Nanobody variants against a D-alanyl-D-alanine dipeptidase

The target was a D-alanyl-D-alanine dipeptidase from the Terrabacteria group.

Target sequence: MILLSDKRIQEVKCIDNKERILSLRNKHEKILIDETRNQISSKSDLFCYARESVINKLIKATDYLPYGYKFLIKEAYRPLSRQKKSFEEAFEEYKKQYPMKNDNEIYDLTCQYVAPVKVAGHPTGGAIDITLLKDGIEVNMGTEFNDIPIEPENLTYLYSTYISNKVKENRKILISCMENVGFENYPTEWWHWSYGDCYFAFLNNRDAFYGPVAENEI

Starting nanobody, numbered sequentially along the chain: EVQLVESGGGLVQPGGSLTLSCAASGFTVSDYWMAWYRQAPGKKRELVAGIRKDGRLYYMDSVKGRFTISRDNAKNSVYLQMNSLRAEDTAVYYCATLYLLEGGSYGRIPIWLWGQGTLVTVSS

The two are predicted to dock like this:
């Protein structure tokens, strides 16, 4: 399992291709947005924005949804400033709690929970946090969106062996949709799928073509 | 201040029983996954039992059928009933959760919260 804290991810070269970032709202009847935003930390009105190719891939992914199913988008674009602030706050808190650890050790700990700006997918417009609705009701994915994994079960891991057979079947629906159109999953987060960012690029042995974008450039 | 305090450890003969208690303060136990860990001398700390927010239970294989985790929301406490104790159950037992500290934008920073531990000795 390869995590965003892996130094090799930070070595991925990125040349942003300048692809525009657009709203996911009203792009397809089977792509809905969680407008409550009560499960995300960002207050940006651009939270449901993504790269145009990501939107087009997601539209195509609706062809793989079973009858009665729709996508529910929890978060897409996250501002650079938001990502940086979250990292800095977590770093300083862990520094307080582990005063005998050096800064490199605190950095590695922080990266377990918060991606640094350079490699974070959501600030690129290439990543989406997504779940499923069936007949208007959120599908049981085994955890809430944005839950935290706890050993040994790690129930947020896409392929946790501790999830029920029903949850496994539900996740297979999402996996089928997203993989058939070329998204890569972040393996500790069943909801997180990306294209073109550093994580995607590392898994596909290529340079990233989506770099972070400032909110005022959108 | 958030805190976990364990009690109920002691010396017991093989086949005996103990109940461990974990009192939480500063947060509501039913909002979190709550767990018992143990650490025997010279061994890694290991998860023994857990209770999730929704009430779903976890047990390590070697304690299934002998140990029962439970939660009392009115007392804001978690318990581990240990029956049919064996020498290999000898360890310091810790109550723990991954607490979400407020900070940042809705700013939940996950931190491990551990009690001080309570010693269980199973010996004839």
């Amino acid at each position: 399992m390869i995590l965003l804290s892996d130094k090799r991810i930070q070595e991925v070269k990125c040349i942003d291709n300048k692809e525009r970032i657009l709203s996911l709202r009203n792009k397809h009847e089977k792509i809905l947005i969680d407008e409550t935003r009560n499960q995300i930390s960002s207050k940006s009105d651009l939270f449901c924005y993504a790269r145009e190719s990501v939107i087009n891939k997601l539209i195509k992914a609706t062809d793989y949804l079973p009858y009665g199913y729709k996508f529910l988008i929890k978060e897409a674009y996250r501002p650079l400033s938001r990502q940086k602030k979250s990292f800095e706050e977590a770093f300083e808190e862990y520094k307080k709690q582990y005063p005998m650890k050096n800064d490199n050790e605190i950095y590695d700990l922080t990266c377990q929970y918060v991606a640094p700006v350079k490699v974070a997918g959501h600030p690129t417009g290439g990543a989406i946090d997504i779940t499923l609705l069936k007949d208007g009701i959120e599908v049981n994915m085994g955890t809430e969106f944005n839950d935290i994994p706890i050993e040994p079960e790690n129930l947020t891991y896409l392929y946790s062996t501790y999830i029920s057979n029903k949850v496994k079947e539900n996740r297979k629906i999402l996996i089928s949709c997203m993989e058939n159109v070329g998204f890569e999953n972040y393996p500790t987060e069943w909801w997180h799928w990306s294209y073109g960012d550093c994580y995607f690029a590392f898994l596909n042995n290529r340079d990233a073509f989506y770099g972070p974008v400032a909110e005022n450039e959108i | 201040e958030v805190q976990l305090v364990e009690s109920g450890g002691g010396l017991v003969q093989p086949g005996g029983s103990l109940t461990l208690s974990c009192a939480a303060s500063g947060f509501t136990v039913s909002d979190y996954w709550m767990a018992w860990y143990r650490q025997a001398p010279g061994k890694k700390r290991e998860l023994v039992a857990g209770i999730r927010k929704d009430g779903r239970l976890y047990y390590m294989d070697s304690v299934k059928g002998r140990f029962t985790i439970s939660r009392d929301n009115a007392k804001n406490s978690v318990y581990l009933q240990m029956n049919s104790l064996r020498a290999e159950d000898t360890a310091v037992y810790y109550c723990a959760t991954l607490y979400l500290l407020e900070g940042g934008s809705y700013g939940r920073i996950p931190i491990w919260l551990w009690g001080q531990g309570t010693l269980v000795t199973v010996s004839s």

All structures and outcomes were computed rather than measured, and every judgement of binding rests on how a predicted interface scored.

1. Arg56Asn + Tyr106Asn + Pro110Gln scored far below the starting design. In the binder's CDR3, Pro110 had rested against target Tyr113 and Ile148, its backbone hydrogen-bonded to target Tyr94, whereas Arg56 and Tyr106 had only grazed the surface. The candidate could not be placed reliably, but putting a flexible, polar glutamine on that hydrophobic patch was a plausible cause.

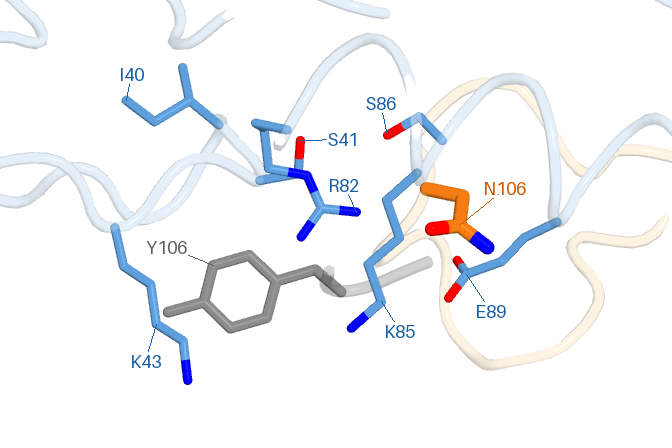
Tyr106Asn laid onto the earlier pose near target Ser41 and Lys43, with the old side chain gray, the new one orange and target residues blue. In every panel, a dashed line is a polar contact in that particular model; the discussion ignores those that don't recur across predictions.

2. Arg52Lys + Arg56Phe + Ile111Val also scored far below the start. Arg52 in CDR2 had lain against target Leu155, and Ile111 in CDR3 against target Tyr94 and Gln97. Shortening both may have loosened this packing, although there was no dependable model to confirm it.

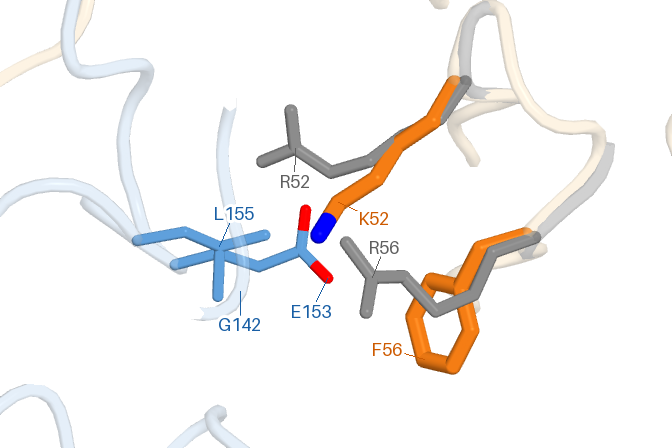
Arg52Lys + Arg56Phe laid onto the earlier pose beside target Gly142, Glu153 and Leu155.

3. With Trp33Leu + Leu98Trp + Ser105Glu, the nanobody scored below the start. Trp33 in CDR1 and Leu98 in CDR3 had shared target Ile150, with Leu98 also reaching target Ile148. The new pose was uncertain. Swapping large and small side chains may have spoiled that fit, and Glu105 may have been repelled by target Glu89.

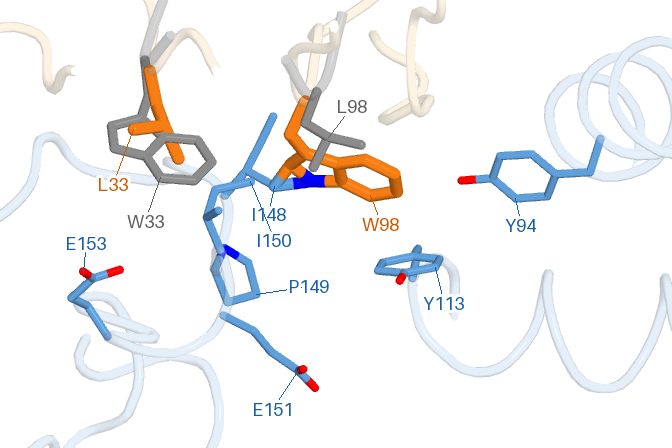
Trp33Leu + Leu98Trp near target Ile148 and Ile150.

4. Trp33Tyr + Arg52Tyr + Tyr106Gly scored far above the start and became the current lead. Tyr52 kept the packing on target Leu155 and added packing and a hydrogen bond with target Glu153, a double role suited to a ring bearing a hydroxyl. Tyr33 still covered target Ile150, Gly106 merely brushed target Ser41, and binder Lys53 gained a salt bridge to target Asp147. No mutation's share of the gain was isolated.

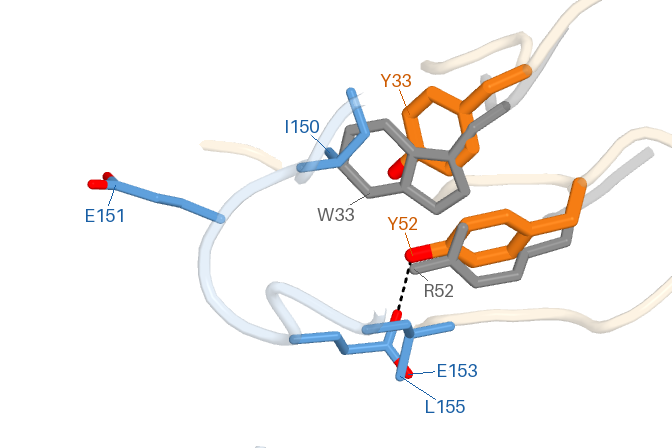
Trp33Tyr + Arg52Tyr with target Ile150, Glu153 and Leu155.

5. Tyr33Leu + Tyr58Met + Ile111Tyr scored far below the current lead. Leu33 still met target Ile150, but Met58 in CDR2 lost the tyrosine's contact with target Pro152, and Tyr111 lost the isoleucine's contact with target Glu93. Aromatic rings stack well on proline, and these losses may have outweighed a new hydrogen bond from binder Arg108 to the backbone of target Asn146.

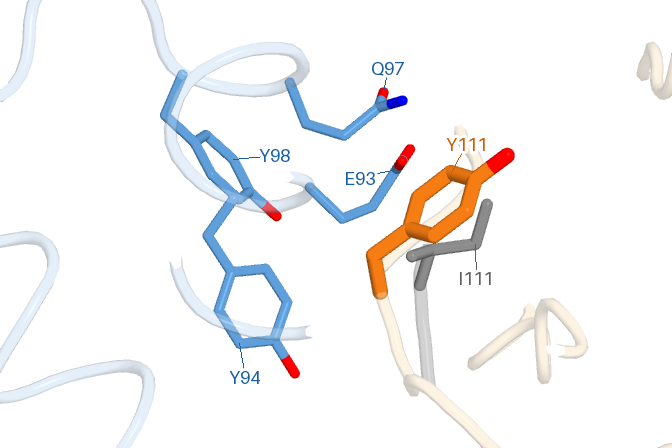
Ile111Tyr among target Glu93, Tyr94, Gln97 and Tyr98.

6. The candidate carrying Leu101Tyr + Glu102Gly + Ser105Gly, all in CDR3, scored far below the current lead and lacked a trustworthy pose. Ser105 had hydrogen-bonded to target Arg82 and Glu89, Leu101 had leaned on target Glu93, and Glu102 had no steady partner. Losing the serine hydroxyl and loosening the loop with glycines could both have contributed.

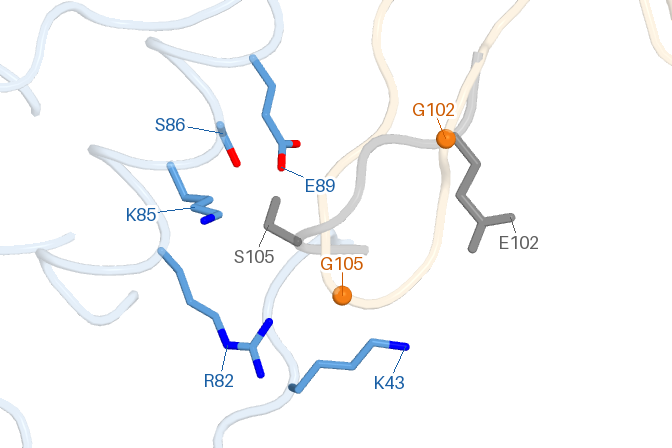
Glu102Gly + Ser105Gly laid onto the earlier pose near target Arg82, Lys85 and Glu89.

7. Leu100Ser + Leu101Arg + Pro110Phe likewise scored far below the current lead. Leu100 had only skimmed target Ile148, so suspicion fell more on position 110, where phenylalanine preserved hydrophobicity but added bulk and freed the backbone. Without a reliable complex, this remained an inference.

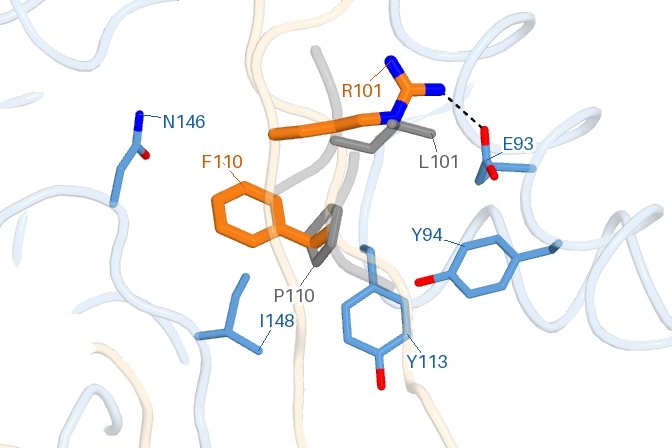
Leu101Arg + Pro110Phe near target Glu93, Tyr94, Tyr113 and Ile148.

8. Tyr33Trp + Leu101Arg + Gly106Tyr scored below the current lead. Arg101 formed a salt bridge with target Glu93, Tyr106 packed against target Arg78 and Ser86, and Trp33 stayed on target Ile150. However, binder Ser105 lost its hydrogen bonds to target Glu89, suggesting that the added contacts came at the expense of more useful ones.

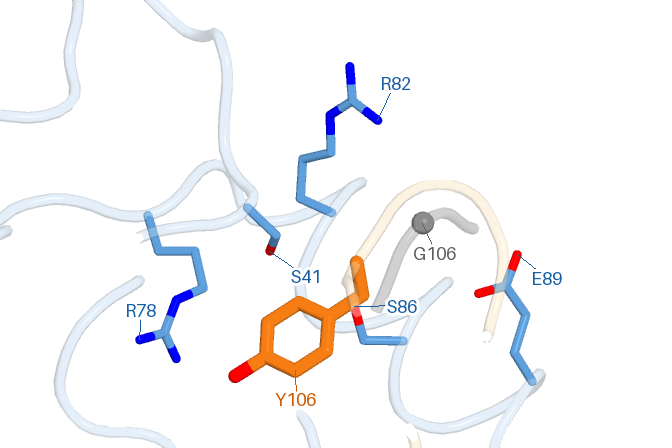
Gly106Tyr near target Arg78, Ser86 and Glu89, with the old binder laid onto the new pose.

9. Tyr58Gln + Leu101His + Ile111Leu gave a score below that of the current lead. His101 remained against target Glu93, but Gln58 made only glancing contact with target Pro152 and Glu153, and Leu111 no longer reached target Gln97. As in candidate 5, the ring at 58 and the shape of Ile111 appeared to matter.

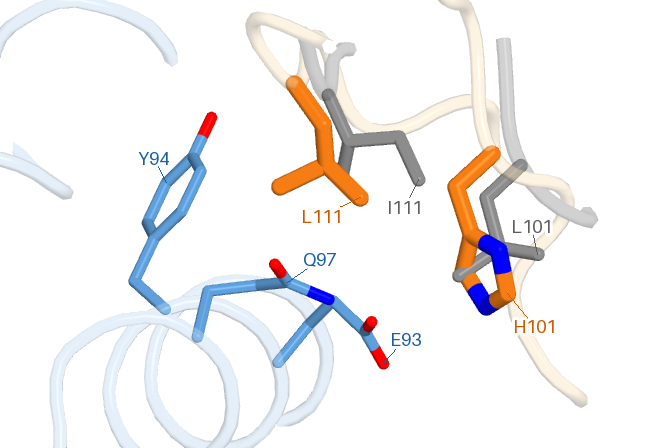
Leu101His + Ile111Leu beside target Glu93, Tyr94 and Gln97.

10. Met34Ser + Gly107Pro scored above the current lead and replaced it. Where the CDR3 glycine had scarcely reached target Ser41, Pro107 sat against both Ser41 and Ser86, perhaps also stiffening the loop. Neither residue at CDR1 position 34 made steady target contact, so any effect there was probably indirect. The gain came despite losing the salt bridge between binder Lys53 and target Asp147.

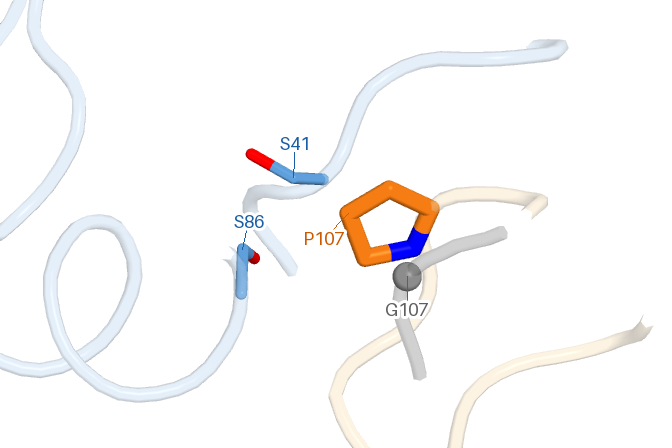
Gly107Pro with target Ser41 and Ser86.

11. Ser105Gln + Ile109Lys + Pro110Met scored far below the current lead, and its placement was uncertain. Ile109 had lain along a target helix at Glu89, Ala90, Glu93 and Tyr94. Despite the nearby acids, that site may suit a branched hydrocarbon better than a lysine. The hydroxyl of Ser105 and the ring of Pro110 were removed as well.

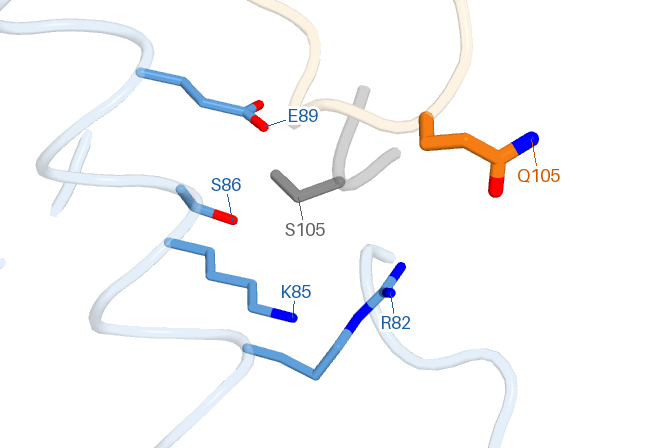
Ser105Gln laid onto the earlier pose near target Arg82, Lys85, Ser86 and Glu89.

12. Asp54Asn + Gly104Glu + Pro107Val scored above the current lead and was carried forward. Glu104 retained the backbone hydrogen bond to target Glu89 and added a salt bridge to target Lys85, though it brought a like charge close to Glu89. Val107 packed against target Ser86 alone, and position 54 in CDR2 still had no steady partner. The new charge pair may have helped, but was not tested separately.

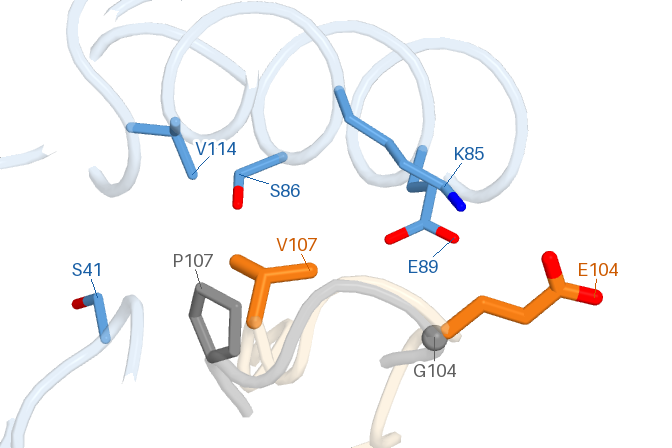
Gly104Glu + Pro107Val with target Lys85, Ser86 and Glu89.

13. Asn54Ser + Leu100Ile + Val107Pro scored about level with the current lead, which was retained. Ser54 and Ile100 changed no contacts, while Pro107 met target Ser86 and Glu89. Binder Glu104 lost both its salt bridge and its like-charge neighbour, and Ser105 traded a hydrogen bond to target Ser86 for one to the backbone of target Lys85. These changes may have cancelled out.

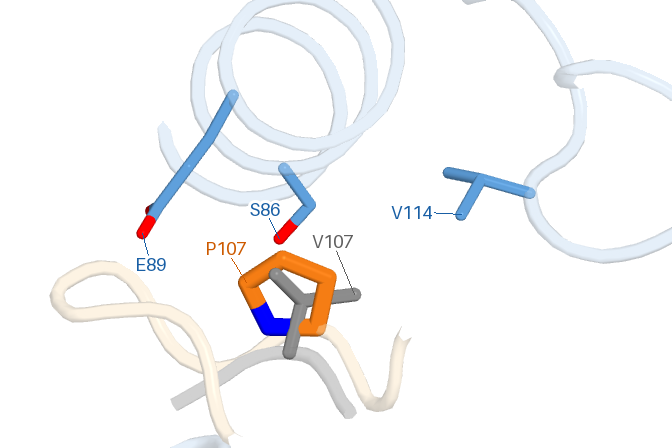
Val107Pro beside target Ser86, Glu89 and Val114.

14. With Arg56Met + Leu101Tyr + Pro110Met, the score fell far below that of the current lead. In the lead, Arg56 of CDR2 formed a salt bridge with target Glu153, which neutral methionine could not supply. No credible pose emerged, so this loss could not be separated from the added bulk at 101 or the missing proline.

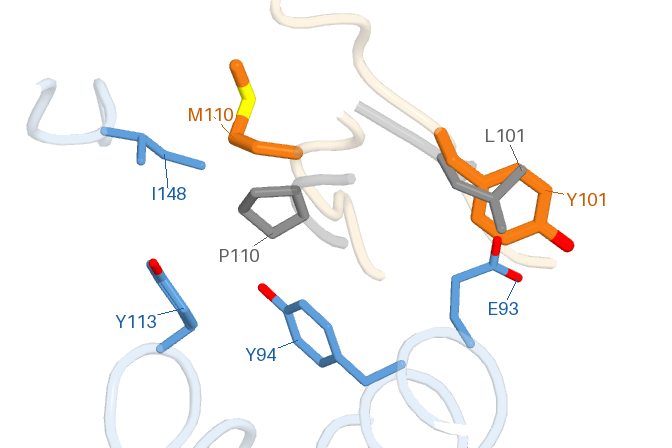
Leu101Tyr + Pro110Met near target Glu93, Tyr94, Tyr113 and Ile148.

15. Glu104Tyr + Ile109Tyr + Pro110Val scored far below the current lead. Tyr104 gave up the salt bridge to target Lys85, and Tyr109 gained target Glu89 but lost Tyr94. A new backbone hydrogen bond from binder Gly106 to target Ser41 evidently did not compensate. Val110 preserved the proline's contacts, so any cost there may have lain in loop rigidity.

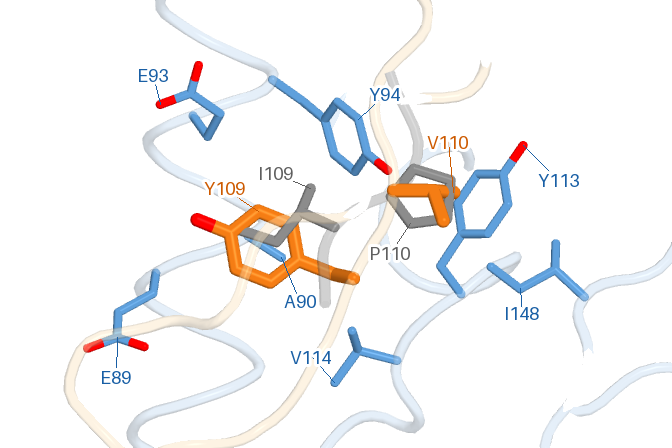
Ile109Tyr + Pro110Val among target Glu89, Tyr94, Tyr113 and Ile148.

16. Tyr52Val + Arg56Gln + Leu98Thr scored far below the current lead, and the nanobody shifted on the target. Val52 and Gln56 lost the hydrogen bond and salt bridge to target Glu153, along with the packing on target Leu155. The smaller, polar Thr98 hardly reached target Ile150, and binder Tyr33 slid from it to target Glu151 and Pro152. Together, the replaced residues had probably held the binder in register.

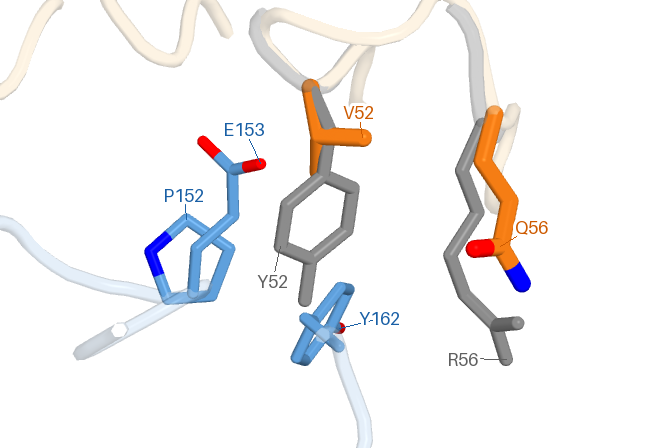
Tyr52Val + Arg56Gln near target Pro152, Glu153 and Tyr162, with the old binder laid onto the new pose.

Candidate 12 was the best design overall, scoring far above the start with a confidently predicted interface. It differed from the start by Trp33Tyr + Met34Ser + Arg52Tyr + Asp54Asn + Gly104Glu + Tyr106Gly + Gly107Val.

Final sequence: EVQLVESGGGLVQPGGSLTLSCAASGFTVSDYYSAWYRQAPGKKRELVAGIYKNGRLYYMDSVKGRFTISRDNAKNSVYLQMNSLRAEDTAVYYCATLYLLEGESGVRIPIWLWGQGTLVTVSS

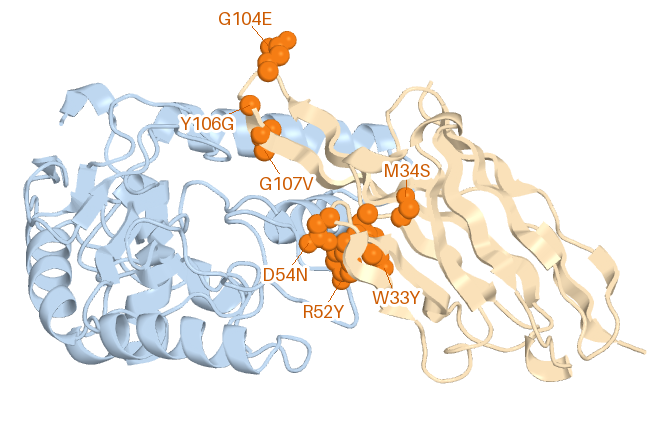
The whole final complex, with the target pale blue, the binder pale orange and side chains that differ from the start as orange spheres.

Because mutations always came in groups, the preferences at single positions remained inferences. The predictions favored compact hydrophobic residues in CDR3: Leu101, Ile109 and Ile111 along the target helix around Glu93 and Tyr94, Pro110 against target Tyr113 and Ile148, and Leu98 joining Tyr33 over target Ile150. In CDR2 they favored tyrosines at 52 and 58 and arginine at 56, which together covered target Pro152 and Leu155 and gave Glu153 polar partners. Facing target Lys85, Ser86 and Glu89, they favored glutamate at 104, a small hydroxyl at 105, glycine at 106, and valine or proline at 107. They disfavored candidates that replaced Pro110 or Ser105, removed the CDR2 rings, or put aromatic or charged residues at the aliphatic positions along the helix, even when new contacts appeared.